Engineer: The target is a bacterial lytic transglycosylase: MTEIAFGKKVSAAFKDKVITICDELGCDASFLMACMAFETGERFRSNTVNKVSGATGLIQFMPSTAKGLGTTTGKLAAMTEVGQLDYVAQYFKPQKGRLKTLSDVYMAILWPAAVGKAEAFVMFKVPTVQYKQNKGLDSNKDGTVTKGEAAARVQNKLTRGLSDTFRG

The starting nanobody is: EVQLLESGGGEVQPGGSLRLSCAASGFNFGYDLLSWYRQAPGKQREWVSHINFNGEKGYAESVKGRFTISRDNAKNTLYLQMSSLRAEDTAVYYCARILLGKMSSSIVWGQGTLVTVKP

Co-folded model of the target and the binder:
Amino acid sequence: MTEIAFGKKVSAAFKDKVITICDELGCDASFLMACMAFETGERFRSNTVNKVSGATGLIQFMPSTAKGLGTTTGKLAAMTEVGQLDYVAQYFKPQKGRLKTLSDVYMAILWPAAVGKAEAFVMFKVPTVQYKQNKGLDSNKDGTVTKGEAAARVQNKLTRGLSDTFRG
Amino acid sequence: EVQLLESGGGEVQPGGSLRLSCAASGFNFGYDLLSWYRQAPGKQREWVSHINFNGEKGYAESVKGRFTISRDNAKNTLYLQMSSLRAEDTAVYYCARILLGKMSSSIVWGQGTLVTVKP
Repeated sequence: MTEIAFGKKVSAAFKDKVITICDELGCDASFLMACMAFETGERFRSNTVNKVSGATGLIQFMPSTAKGLGTTTGKLAAMTEVGQLDYVAQYFKPQKGRLKTLSDVYMAILWPAAVGKAEAFVMFKVPTVQYKQNKGLDSNKDGTVTKGEAAARVQNKLTRGLSDTFRG
Repeated sequence: EVQLLESGGGEVQPGGSLRLSCAASGFNFGYDLLSWYRQAPGKQREWVSHINFNGEKGYAESVKGRFTISRDNAKNTLYLQMSSLRAEDTAVYYCARILLGKMSSSIVWGQGTLVTVKP
């Protein structure tokens, strides 16, 4: 496929590399694009930083994640966007063949234990700290946050990225 | 299903050596963050060492210079070579496979293998 979600927002080199990475992973390239769009506010910058958490770059690598990949958030931020995609690829490799849906790709970033689980899989519930901190994701207000509820936000990015304005 | 099985524990004199093994199945062994932890009686489980997918290693200060982590991707086996063992190294040793996540990480534990360093 020559068109992907948000293809018009990125360079040809970036797009081609995302396609190559996702072909190797067995993942739809538009799913990864939607997740990166969500994480970067659609800017797709290697130096996108959350000042509170220190999360950095295309998939908002946490400092602990950067360390586990053999780098630092500072080094990640200093890379080109295309160069940082090498670390995005390395991050997802343990999940090769398991990234079937948009929610699976997002859970690989957020909550790897939920990859391959049903959309109804309960991630957290009252009264946990995670629920309190993420109460806004509980769309049906039943005291639980499911995989599907957490992933709904990236679904909006996928729909938007596939519009004529952004797909390419 | 991801499975981890430790072996190689036993009794040893102070100053002695043991090699622990962790046989792994059910995942892409060469791409995972792999670690050793230990738990002494009545204490919390503590990190000992890790090896990341590119082969970089880390060690707790208490074992640095005495323990060496390694892996053999062809055999799907993680190792911990322990030397200059001390009484305080007595613990059940666990291997772990870790998937890092922004909100929660996934950790799979082995059953553990007991190392006893005699006084």

How does it sit?

Analyst: Every structure and every change in binding here is a computational estimate, not a measurement. Numbering runs sequentially along each chain. In CDR3, Lys102 forms a salt bridge with target Glu39, and residues 102 to 104 make backbone hydrogen bonds with target Leu110. Tyr31 in CDR1 rests against target Lys93 and Pro94, and Phe53 in CDR2 against target Leu69 and Gln90.

Engineer: Predict the consequence of L33F for target engagement.

Analyst: Probably weaker engagement, so the parent sequence stays. Neither side chain at this CDR1 position touches the target steadily, and the variant gains contacts elsewhere, so the interface doesn't explain the loss.

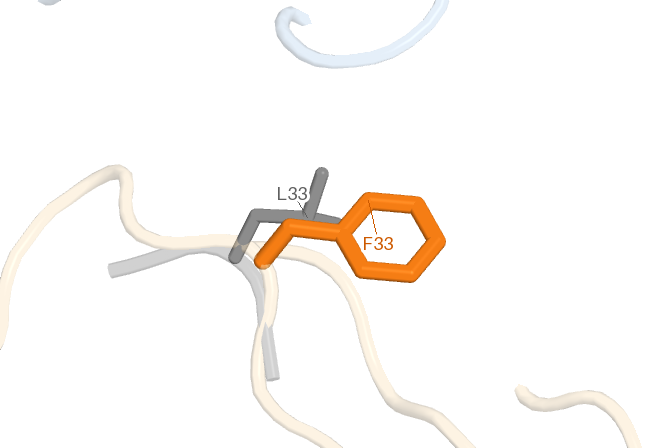
L33F, with the old side chain gray and the new orange; target residues, blue in other close-ups, are too distant to appear. These views use one predicted model apiece and draw its polar contacts as dashes; the text counts only contacts that most of the models share.

Engineer: Is binding enhanced by M103L?

Analyst: No, it is predicted to be essentially unaltered. Leucine keeps the backbone bond and, like methionine, nestles against target Leu110, Trp111, Phe124 and Asn134. Either hydrophobic side chain seems to suit this patch. Met103 stays.

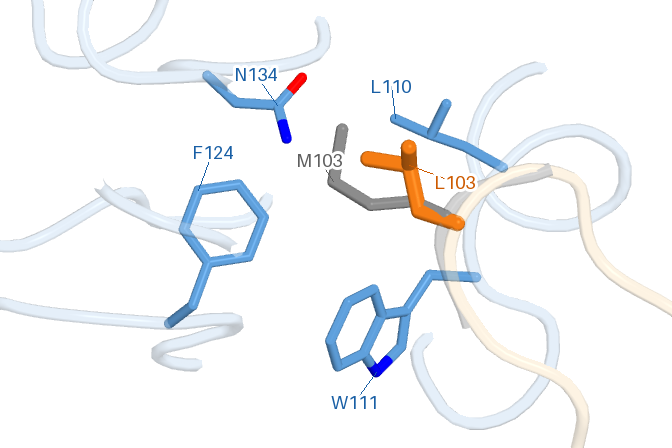
M103L beside target Leu110, Trp111, Phe124 and Asn134.

Engineer: After Y31K/N52D, does binding go down?

Analyst: Yes, predicted binding falls sharply. In the parent sequence, Tyr31 meets target Lys93 and Pro94, while Asn52 skims target residues 67 to 70. The variant cannot be placed reliably, so neither new charge can be singled out.

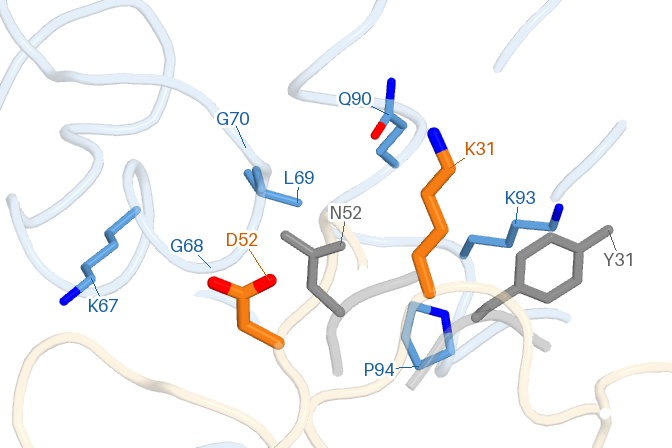
Y31K/N52D with target Lys67 to Gly70, Lys93 and Pro94.

Engineer: Would F53V/K102Y be a gain or a loss?

Analyst: A large predicted loss, again without a dependable binding orientation. Tyrosine cannot replace the salt bridge to target Glu39, and valine offers target Leu69 and Gln90 less surface. Either could matter.

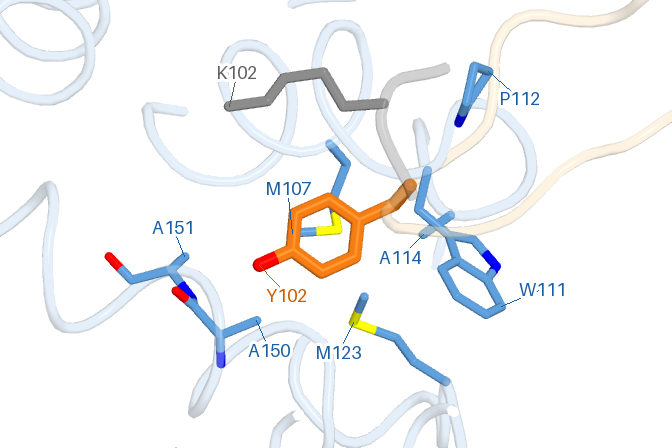
K102Y, overlaid on the parent's pose, near target Met107, Trp111 and Pro112.

Engineer: What does D32E do to engagement?

Analyst: Probably nothing. Aspartate in CDR1 only grazes target Pro94, while the longer glutamate settles against it without evident benefit. Asp32 stays.

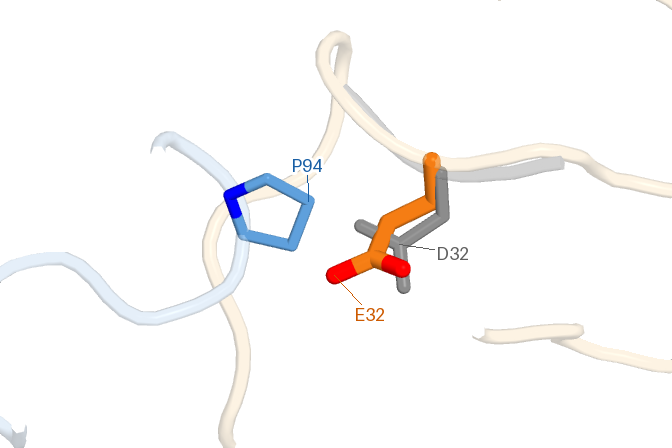
D32E beside target Pro94.

Engineer: Does S106Y enhance binding?

Analyst: Yes, modelled binding improves, and this variant becomes the parent sequence. Serine in CDR3 touches only target Ala113, whereas tyrosine also covers target Pro112. Aromatic rings stack well on proline, which plausibly explains the gain. Binder Arg97 also acquires a hydrogen bond to the backbone of target Pro94.

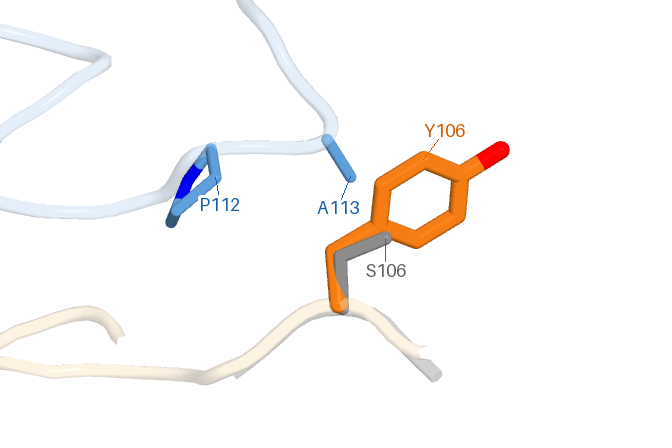
S106Y beside target Pro112 and Ala113.

Engineer: Does binding drop with F53N/R97I?

Analyst: Yes, steeply in the prediction. Asn53 retains target Leu69 but loses Gln90, and the side chain of Ile97 in CDR3 cannot hydrogen-bond to target Pro94 as arginine does. CDR1's contacts shift too. Either substitution could be responsible.

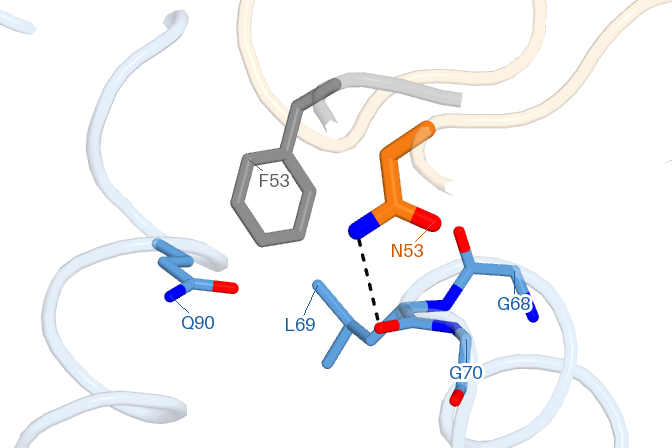
F53N with target Gly68, Leu69, Gly70 and Gln90.

Engineer: Is G58L a gain or a loss?

Analyst: Neither, as computed. Glycine in CDR2 has no steady contact, while leucine reaches target Lys67. That extra contact apparently adds little, and Gly58 stays.

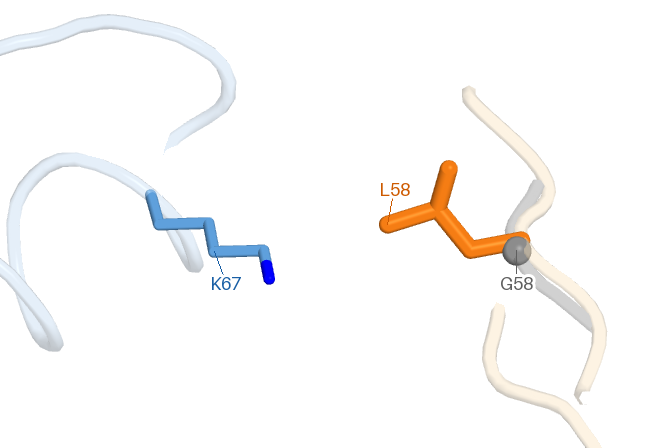
G58L beside target Lys67.

Engineer: Predict how F53I affects engagement.

Analyst: Probably no change, so Phe53 stays. Isoleucine gives up target Leu69 and merely brushes Gln90, suggesting the ring is dispensable. The F53N/R97I loss may therefore reflect asparagine's polarity or the missing arginine.

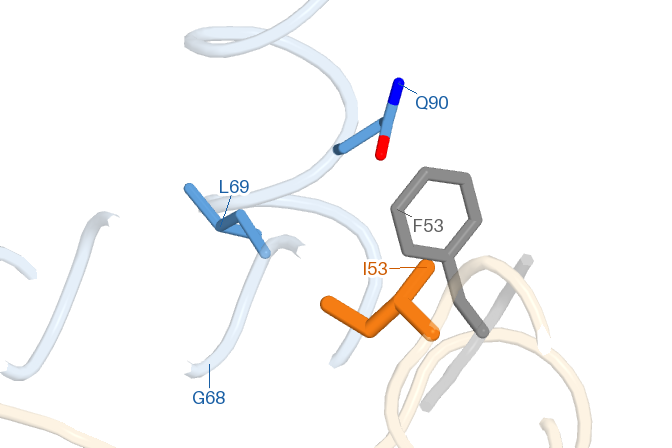
F53I with target Gly68, Leu69 and Gln90.

Engineer: Is binding enhanced by F53W/M103Q?

Analyst: No, it is predicted to diminish. Trp53 keeps phenylalanine's contacts and adds a hydrogen bond to the backbone of target Leu69. Gln103 holds its backbone bond but loses target Asn134. A polar amide may suit that largely hydrophobic patch poorly, though tryptophan's bulk could also contribute.

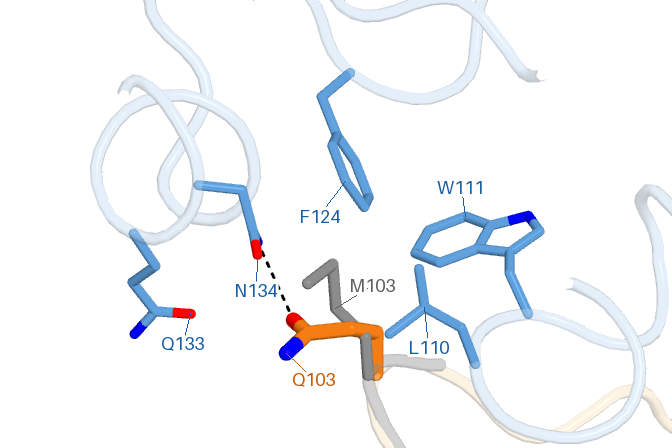
M103Q among target Leu110, Trp111, Phe124 and Asn134.

Engineer: After L99F/K102W, does binding fall?

Analyst: Yes, computed binding falls. In CDR3, Phe99 adds target Gln95 to leucine's contacts with Pro94 and Pro112. Trp102 preserves the backbone bonds but forfeits the salt bridge to target Glu39. Losing that charge is a plausible cause, though it isn't isolated.

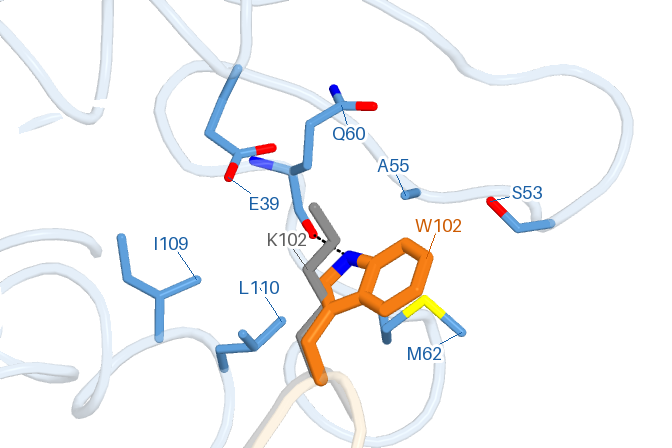
K102W with target Glu39, Ala55, Met62 and Leu110.

Engineer: Would F53L/S104G be a gain or a loss?

Analyst: A predicted gain, and both substitutions join the parent sequence. Leu53 leaves target Gln90, keeps Leu69 and forms a backbone hydrogen bond with target Gly68. Binder Asn52 now meets Gly68 too, and binder Asn54 bonds to the backbone of Leu69. Gly104 loses serine's backbone bond to target Leu110 and most of its contact with Trp111. A closer CDR2 fit may outweigh that, or glycine may relax CDR3.

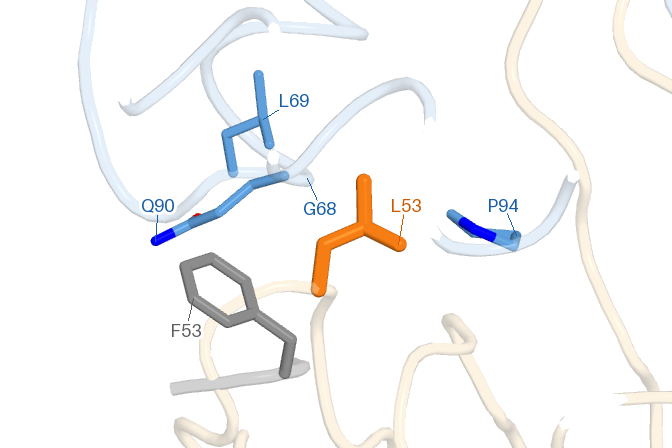
F53L with target Gly68, Leu69, Gln90 and Pro94.

Engineer: What follows from E56Q/L100F for engagement?

Analyst: Probably weaker engagement. Position 56 in CDR2 only grazes target Gly70 either way. In CDR3, Leu100 touches target Thr65, and phenylalanine extends to target Ser64 and Gly68, while binder Asn52 and Leu53 lose Gly68. The ring may crowd CDR2 away.

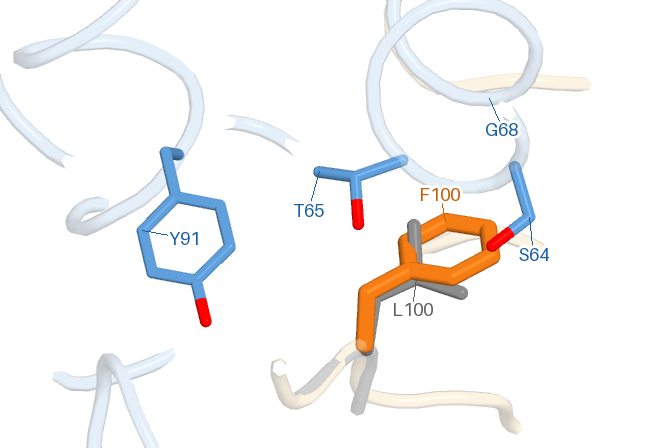
L100F with target Ser64, Thr65, Gly68 and Tyr91.

Engineer: Does L99F/L100F enhance binding?

Analyst: No, predicted binding is greatly diminished. Both rings keep the leucines' contacts, with Phe99 adding target Gln95 and Phe100 adding target Ser64 and Gly68. Yet binder Leu53 again loses its hold on Gly68, consistent with crowding.

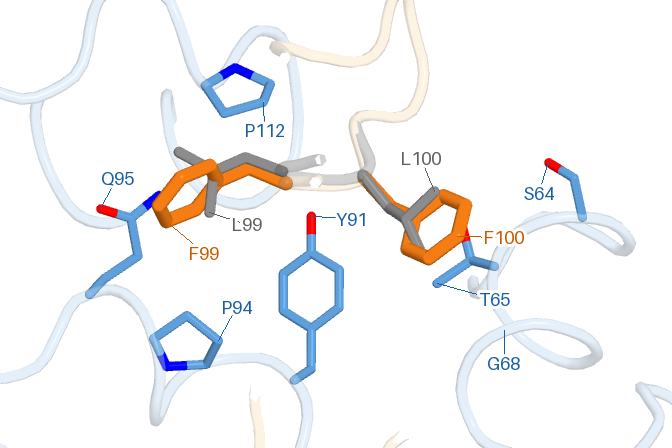
L99F/L100F with target Ser64, Gly68, Pro94, Gln95 and Pro112.

Engineer: With N54L/G58L, does binding go down?

Analyst: Yes, a large drop is expected. Leu54 cannot make asparagine's hydrogen bond to target Leu69, its CDR2 neighbours release target Gly68, and Leu58 hardly reaches target Lys67. G58L alone is neutral in an earlier parent sequence, so suspicion falls on N54L.

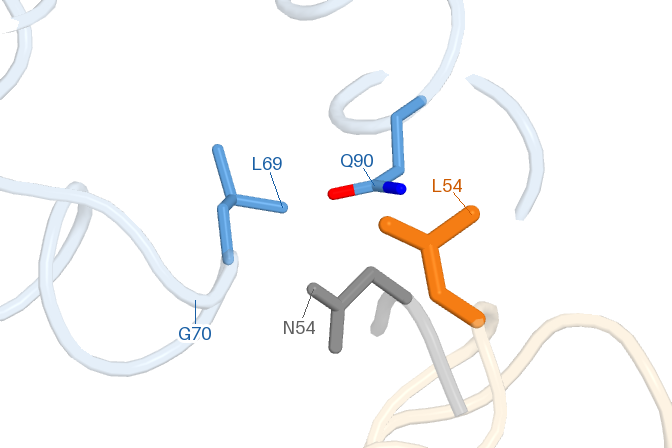
N54L near target Leu69, Gly70 and Gln90.

Engineer: And Y31D/G58L, gain or loss?

Analyst: A modelled loss. Asp31 still touches target Lys93, and Leu58, like glycine, finds no steady partner. Tyrosine's broad ring may serve better there than an opposite charge, but the contacts don't settle it.

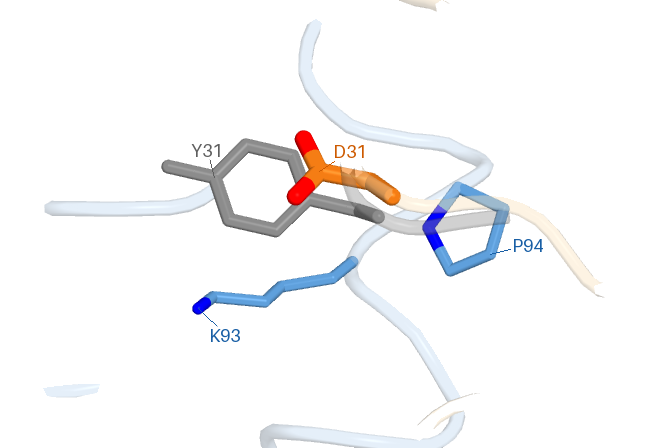
Y31D beside target Lys93 and Pro94.

Engineer: Which design comes out best?

Analyst: The one carrying F53L/S104G/S106Y, predicted to bind far better than the start, with a confidently modelled interface: EVQLLESGGGEVQPGGSLRLSCAASGFNFGYDLLSWYRQAPGKQREWVSHINLNGEKGYAESVKGRFTISRDNAKNTLYLQMSSLRAEDTAVYYCARILLGKMGSYIVWGQGTLVTVKP

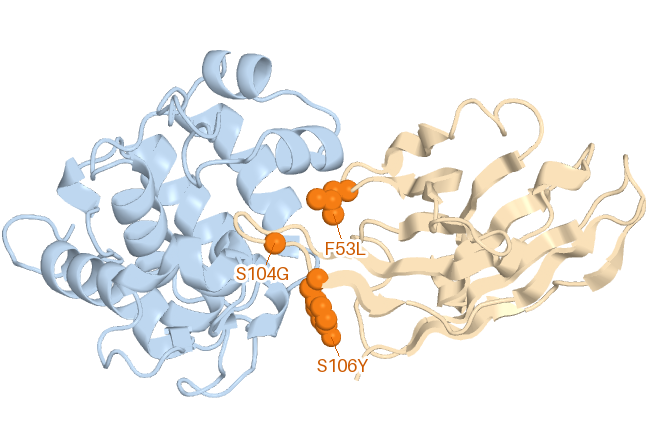
The final complex, target pale blue and binder pale orange, with changed side chains as orange spheres.

Engineer: What does this target want from a binder?

Analyst: The predictions favor a CDR3 whose backbone pairs with target Ile109 and Leu110, with Lys102 facing target Glu39 and methionine or leucine at 103. They favor Tyr106 over target Pro112 and Arg97 bonding to target Pro94. In CDR2, they favor Leu53, introduced together with Gly104, and Asn54 to hold the backbone of target Gly68 and Leu69. In CDR1, tyrosine remains the preferred residue at 31.

They disfavor phenylalanine at 33 and, on evidence from paired substitutions only, aromatic rings at 99, 100 or 102, charges at 31, glutamine at 103, and hydrophobic replacements at 54 or 97. Extra contacts bring no predicted reward when they come at the cost of the salt bridge or CDR2's hydrogen bonds.